Our target is a plasmid stabilization protein from Pseudomonadota. Its site is a largely helical surface bordered by a strand near the N-terminus, with hydrophobic side chains lying among basic ones.

The target sequence: MPHLTISQEALSGIRRCRTFLLARNPRAADAASQAIKRKIAVLRSQPEIGRLVADRPGLRELIIDFGASGYVARYRFDATADRVVVTGFRYQHEFDD

The starting design, a 63-residue minibinder: MTEKELFDKFYDQIEAAATDPEMRERLEQIKRDINASDLPDAIKRFLLQYVEIVELTDPPPPQ

Predicted starting complex, target first:
């Protein structure tokens, strides 16, 4: 099974998304946390499940369906090193500020 | 210390643990500290769920 890590940038994204939801709907924040945990855990058994990002070699996106929008986890899978690194995390329909 | 400051402190500790070779031991102590705190139970659960997400990862190797 691949070595799995989450970068500080991705952890910051998870924190931002979860705390925003907690402020609006604590019960939904609980359910979102379970969805995030479940989907990221899949990367240990199915590291190639996410779609490849066009023109970004080795970068993949994992869609985490939740509510009306859901989340996107960006990650890299290095098959030679057997390593997965989650490098970003955001709302699926988020605009950059 | 305000509730928000304590919440942010625990969150920061969890994130710092993710890059620590002693991550698992560190996370166990953080869980004990969260449970012993005066935070509302719903907030404790929210923080413990973040710990569970970090627990999915592998700690970095020791030096």
């Amino acid at each position: 099974m691949p070595h799995l890590t989450i970068s500080q940038e991705a952890l910051s994204g998870i924190r931002r998304c979860r705390t925003f939801l907690l402020a609006r709907n604590p019960r939904a924040a609980d359910a979102a946390s379970q969805a995030i945990k479940r989907k990221i855990a899949v990367l240990r058994s199915q590291p190639e499940i996410g779609r490849l990002v066009a023109d970004r070699p080795g970068l993949r996106e994992l869609i985490i369906d939740f509510g009306a929008s859901g989340y996107v986890a960006r990650y890299r899978f290095d098959a030679t090193a057997d390593r997965v690194v989650v490098t970003g995390f955001r709302y699926q329909h988020e605009f950059d500020d | 210390m305000t509730e928000k400051e304590l919440f942010d402190k625990f969150y920061d500790q969890i994130e710092a643990a993710a890059t620590d070779p002693e991550m698992r031991e560190r996370l166990e102590q953080i869980k004990r500290d969260i449970n012993a705190s005066d935070l509302p139970d719903a907030i404790k659960r929210f923080l413990l769920q973040y710990v569970e997400i970090v627990e999915l990862t592998d700690p970095p190797p020791p030096q």

All structures and binding changes here come from computational prediction, not laboratory measurement.

The binder's first helix faces target Gln8, Arg15 and Thr19. Its third helix runs from target Leu22 to Arg44, and the following loop meets the strand. Each step modifies the best design so far, which we call the template, and is compared with it.

We begin in the third helix with Leu56Val. The leucine rests against target Lys37, Ile40 and Ala41, with a backbone hydrogen bond to Arg44. The substitution is predicted to be beneficial and enters the template. Valine keeps those contacts, and binder Ile53 gains target Ser33, so a shorter side chain may let the helix settle closer.

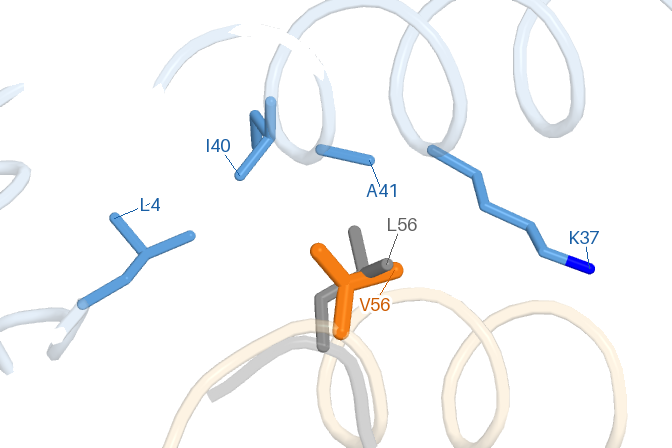
Leu56Val, with the old side chain gray, the new one orange, and target Leu4, Lys37, Ile40 and Ala41 blue. The close-ups each come from a single predicted structure, whose polar contacts are dashed; some don't hold up in repeat predictions, and the text doesn't count them.

Next comes Val54Phe, where the valine only grazes target Leu11. The predicted effect is negative. The ring reaches target Ile6 and Leu11, but binder Glu15 and Thr19 lose their contacts with target Gln8, suggesting that the added bulk displaces the first helix.

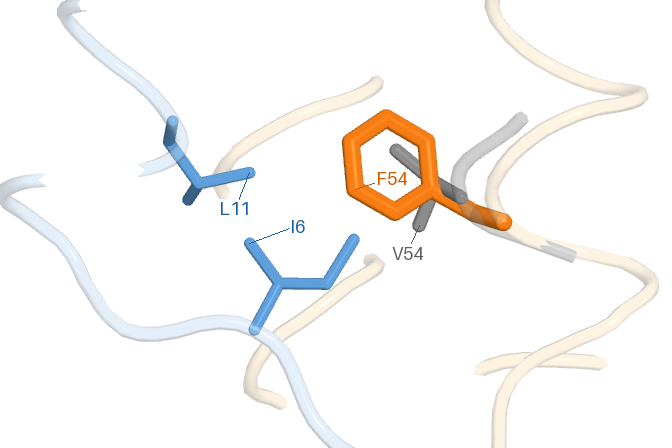
Val54Phe beside target Ile6 and Leu11.

Now take Tyr11His with Tyr50Gly. Binder Tyr11 lies against target Arg15 and hydrogen-bonds to Arg18, while binder Tyr50 touches target Leu11, Ile14 and Arg18 and bonds to the Leu11 backbone. The pair is predicted to improve binding, and both are carried forward. Histidine retains the Arg15 contact, and glycine hardly reaches Arg18. These diminished contacts do not explain the gain.

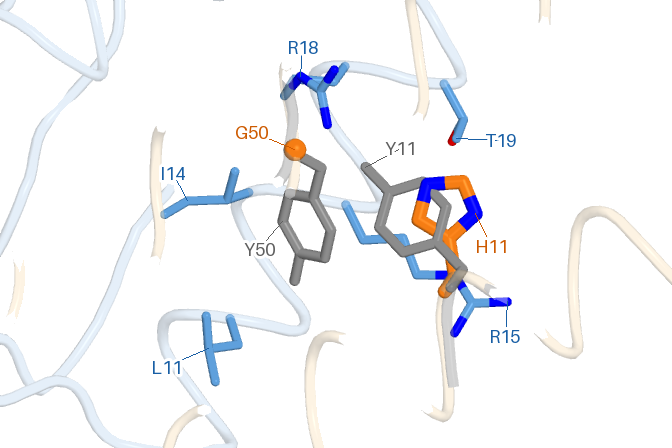
Tyr50Gly and Tyr11His near target Leu11, Ile14, Arg15 and Arg18.

The next step combines Arg24Ala, Arg26Lys, Phe46Asp and Gly50Tyr. Both arginines, in the second helix, lack lasting target contacts. Phe46 meets target Arg18, Thr19 and Leu22, and Gly50 skims Arg18. The combination is expected to reduce affinity. Tyrosine recovers its contacts, and aspartate forms a salt bridge with target Arg18 but leaves Thr19. That charge pair may be poor compensation for an aromatic ring.

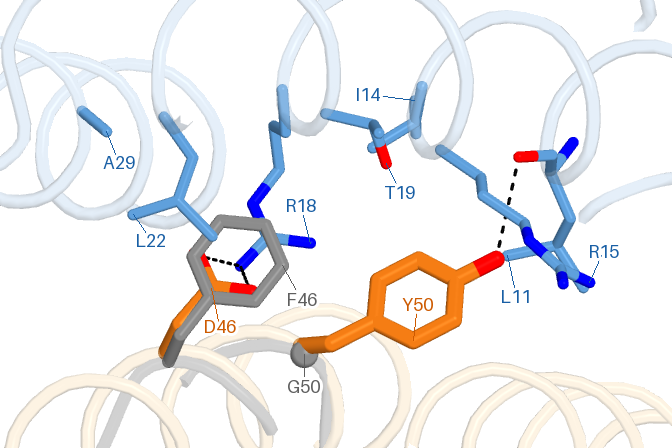
Phe46Asp and Gly50Tyr near target Leu11, Ile14, Arg18 and Leu22.

We move to the loop for Asp58Tyr. The aspartate touches target His3, hydrogen-bonds to the Leu4 backbone and forms a salt bridge with Arg44. This is predicted to be deleterious. Tyrosine makes only a backbone hydrogen bond to Arg44, so the likely cost is losing both the charge pair and the hold on the strand.

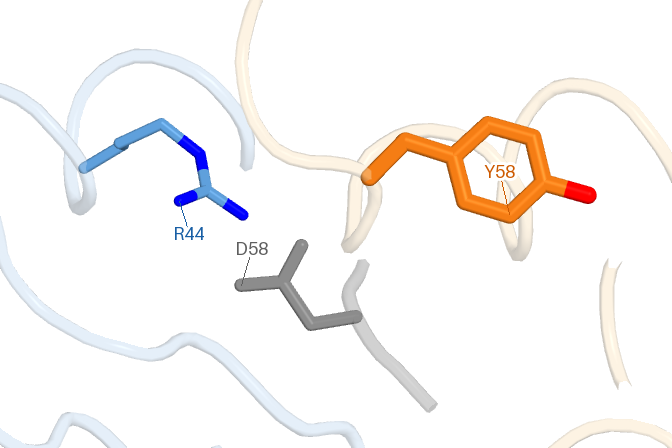
Asp58Tyr beside target Arg44, with the old binder overlaid on the new pose.

Consider Phe46Trp, Glu52Gln, Val56Tyr and Thr57Met together. On the target, the phenylalanine covers Arg18, Thr19 and Leu22, the glutamate pairs with Lys37, the valine meets Lys37, Ile40 and Ala41, and the threonine touches Leu4 and Ile6. The predicted effect is strongly negative. Tryptophan preserves its predecessor's contacts and methionine adds target Ile40, but the salt bridge goes and tyrosine loses target Lys37 and Ile40. Poor fit at position 56 is plausible, though not isolated here.

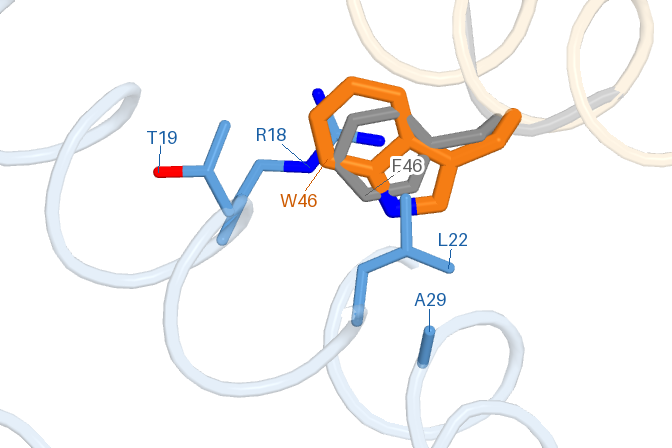
Phe46Trp among target Arg18, Thr19, Leu22 and Ala29.

Another step brings Phe7Ile, Thr19Ala, Phe46Tyr and Glu52Gln. Both phenylalanines touch target Thr19 and Leu22, with Phe46 also on target Arg18. The binder's own Thr19 hydrogen-bonds to target Gln8, and its Glu52 pairs with target Lys37. The set is expected to enhance affinity and becomes the template. Ile7 and Ala19 make little contact, Tyr46 holds target Arg18 and Leu22, and Gln52 hydrogen-bonds to target Gln34. Binder His11 also gains a hydrogen bond to target Arg15, and binder Ile43 reaches target Leu22. No single substitution can take the credit.

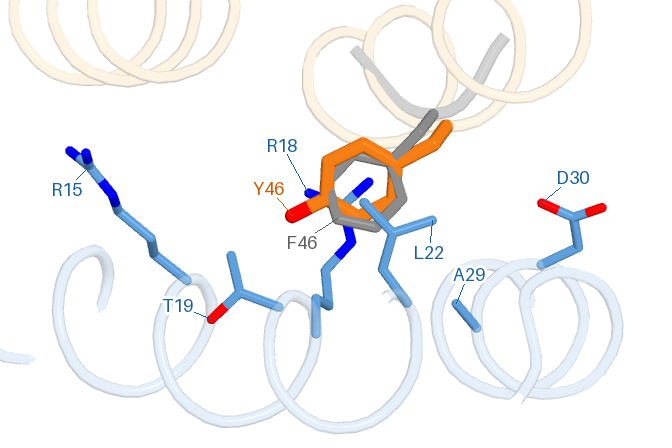
Phe46Tyr among target Arg18, Thr19, Leu22 and Ala29.

Then we have Glu15Phe, Ile43Val, Val56Trp and Asp58Leu. The two acids pair with target Arg15 and Arg44, respectively, the isoleucine touches target Leu22, and the valine sits against target Lys37, Ile40 and Ala41. This is predicted to impair binding severely. No reliable arrangement of the complex emerges, so we can only suspect the removal of two salt bridges and crowding at position 56.

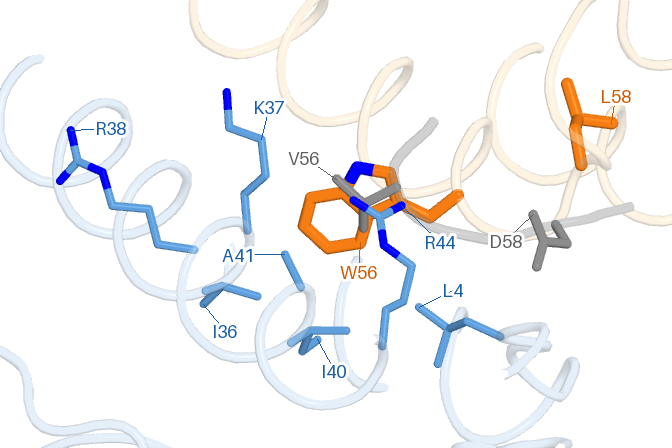
Val56Trp and Asp58Leu near target Leu4, Lys37, Ile40 and Arg44.

What about His11Trp alone? The histidine leans on target Arg15 and hydrogen-bonds to it. The substitution is predicted to be highly deleterious. Tryptophan still touches Arg15 but lacks the bond, and despite new hydrogen bonds elsewhere, binder Ile43 and Gln52 lose their links to target Leu22 and Gln34. The larger ring may shift the interface.

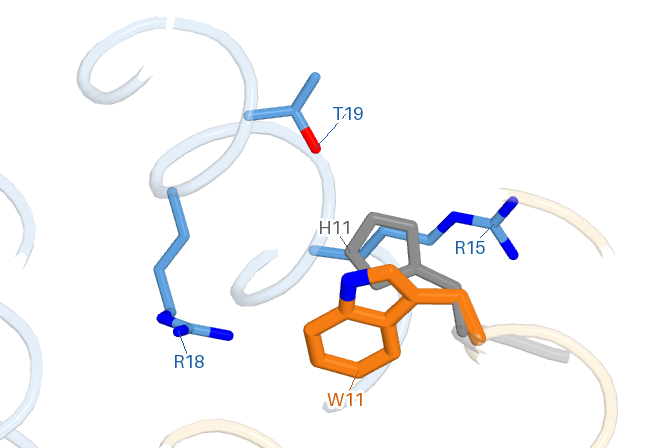
His11Trp beside target Arg15, Arg18 and Thr19.

Back in the third helix, we take Tyr46Phe, Gln49Asp, Gly50Phe and Gln52Glu. On the target, the tyrosine contacts Arg18 and Leu22, the first glutamine meets Asp30 and Ser33, the glycine brushes Arg18, and the second glutamine bonds to Gln34. The step is predicted to be neutral, so the template stays. Phe50 reaches target Leu11 and Ile14, and Glu52 pairs with target Lys37, but Asp49 puts a like charge beside target Asp30. Gains and losses may cancel.

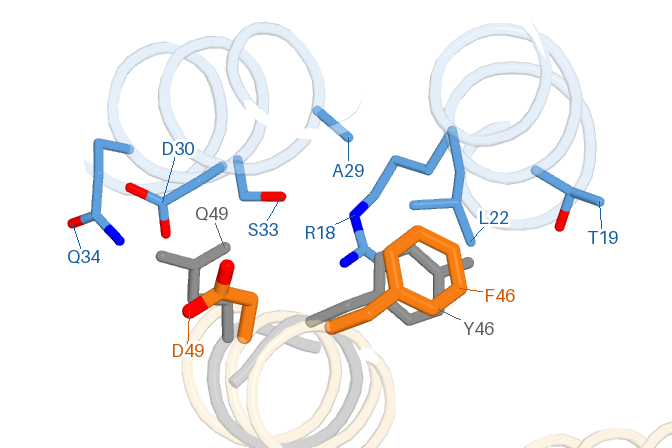
Tyr46Phe and Gln49Asp near target Arg18, Leu22, Asp30 and Ser33.

Ile43Val now appears by itself, shortening a side chain that touches target Leu22. Predicted binding is essentially unchanged, and isoleucine stays. Valine loses the contact, which therefore seems to contribute little.

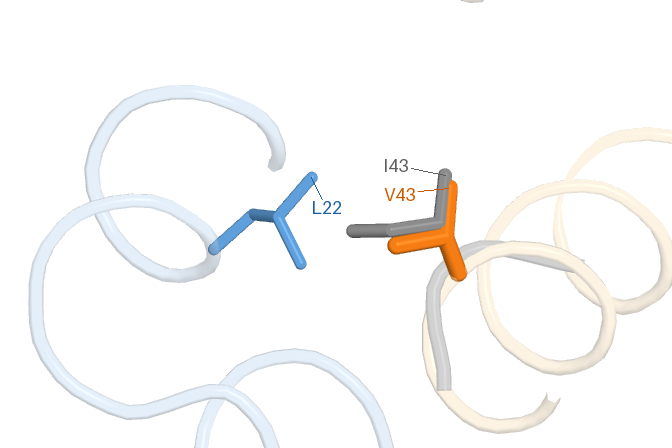
Ile43Val beside target Leu22.

Next are Ala18Phe, Ala19Asn, Tyr46Asp and Gln52Glu. The alanines lightly touch target Ile6, Leu11 and Gln8, the tyrosine lies on target Arg18 and Leu22, and the glutamine bonds to target Gln34. The set is expected to reduce affinity sharply. The modelled placement is too uncertain to read contacts from, although losing the ring at position 46 may again contribute.

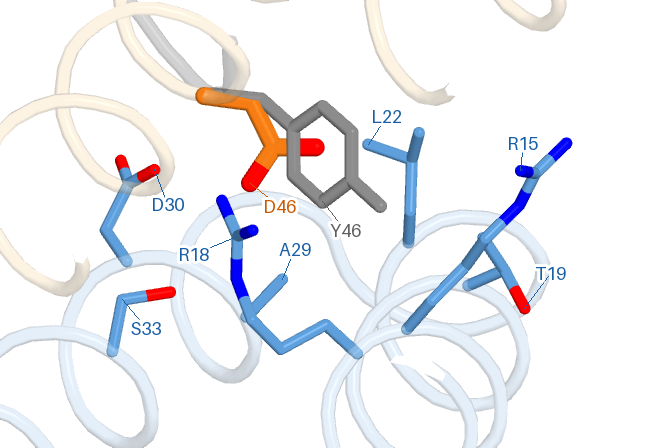
Tyr46Asp overlaid on the earlier design's pose, near target Arg18, Thr19 and Leu22.

We turn to Tyr46Phe with Gly50Ala. The tyrosine contacts target Arg18 and Leu22, and the glycine just reaches Arg18. The pair is predicted to be neutral and is not retained. Both new residues keep those contacts, although a few elsewhere lapse. The tyrosine hydroxyl appears dispensable, at least in this pairing.

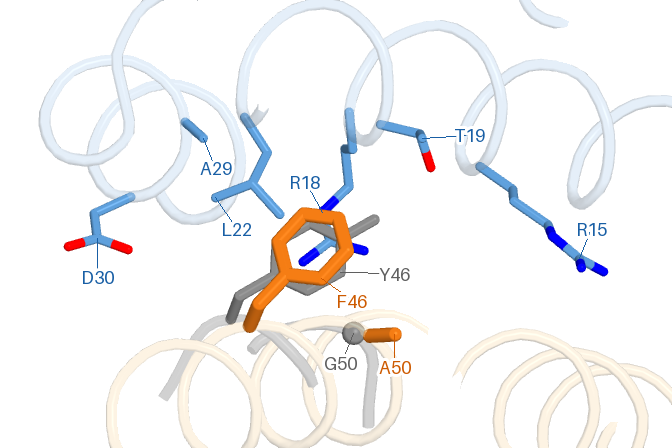
Tyr46Phe and Gly50Ala near target Arg15, Arg18 and Leu22.

The following step pairs Asp8Glu with Val56Tyr. The aspartate forms a salt bridge with target Arg15, and the valine nestles against target Lys37, Ile40 and Ala41. The predicted effect is large and negative. Glutamate keeps the bridge, whereas tyrosine again loses Lys37 and Ile40, and binder Pro59 loses its backbone hydrogen bond to target His3. Bulk at position 56 is the likelier cause.

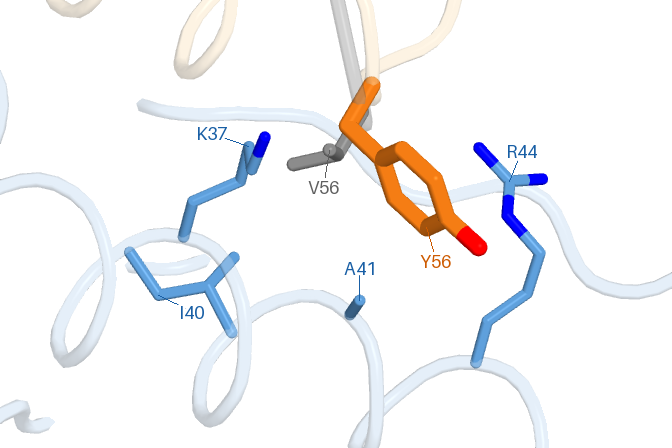
Val56Tyr among target Lys37, Ile40, Ala41 and Arg44.

Now consider His11Tyr, Glu15Gln, Arg45Lys and Tyr46Glu. The histidine and glutamate both engage target Arg15, the arginine pairs with target Asp30, and the tyrosine covers target Arg18 and Leu22. Together they are predicted to impair binding greatly. Gln15 hydrogen-bonds to target Gln8 and Ser12, and Glu46 pairs with target Arg18. These probably cannot repay the lost bonds to target Arg15 and Asp30 and the missing ring at position 46.

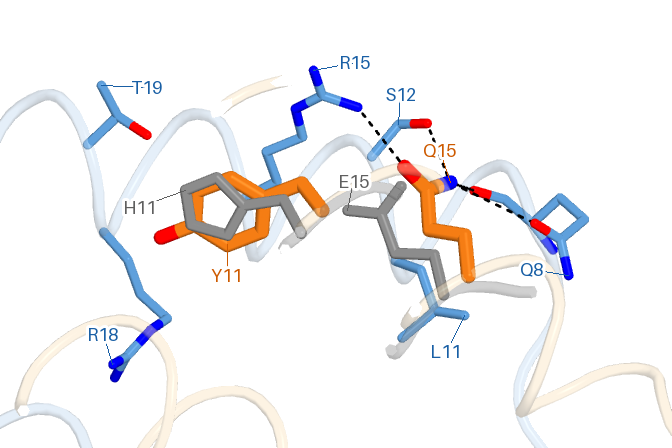
Glu15Gln and His11Tyr near target Gln8, Ser12, Arg15 and Arg18.

Val51Ile alters a third-helix residue with no persistent target contact. It is predicted to be neutral, and the template stands. Isoleucine also stays clear of the target, which probably explains the indifference.

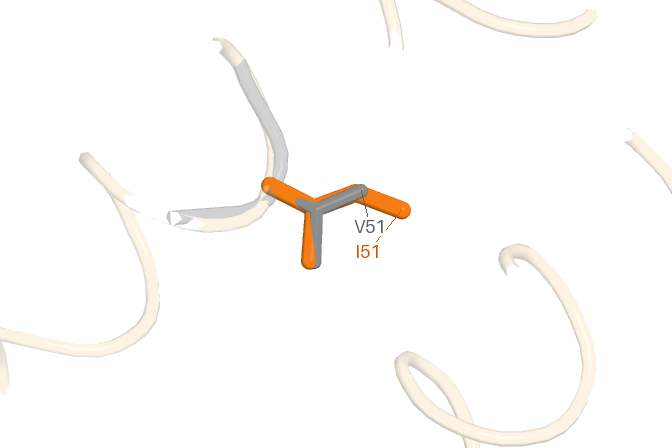
Val51Ile, with no target residue near enough to draw.

The best design overall thus carries Phe7Ile, Tyr11His, Thr19Ala, Phe46Tyr, Tyr50Gly, Glu52Gln and Leu56Val, and its predicted binding is far better than that of the start.

Its sequence: MTEKELIDKFHDQIEAAAADPEMRERLEQIKRDINASDLPDAIKRYLLQGVQIVEVTDPPPPQ

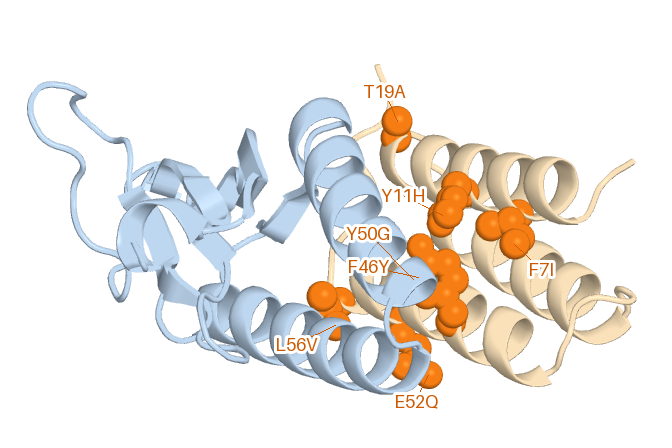
The final complex, with the target pale blue, the binder pale orange, and side chains that differ from the start as orange spheres.

So what does this target want? In the binder's first helix, the predictions favor acids at 8, 12 and 15 around target Arg15, joined by histidine rather than tryptophan at 11. In the third helix, they favor tyrosine or phenylalanine at 46 against target Arg18 and Leu22, and a compact valine at 56 against target Lys37, Ile40 and Ala41. In the loop, they favor aspartate at 58, linking the target's strand and Arg44.

Binder Arg45, paired with target Asp30, and the hydrophobic Ile53, against target Ile14 and Ile36, also carry the modelled interface, though neither is tested alone. Position 50 needs no large side chain, and 43 and 51 accept either valine or isoleucine.

The predictions argue against bulky aromatics at 54 and 58 and, on the evidence of combined substitutions, against aromatics at 56 and acids at 46, even where an acid makes a new salt bridge.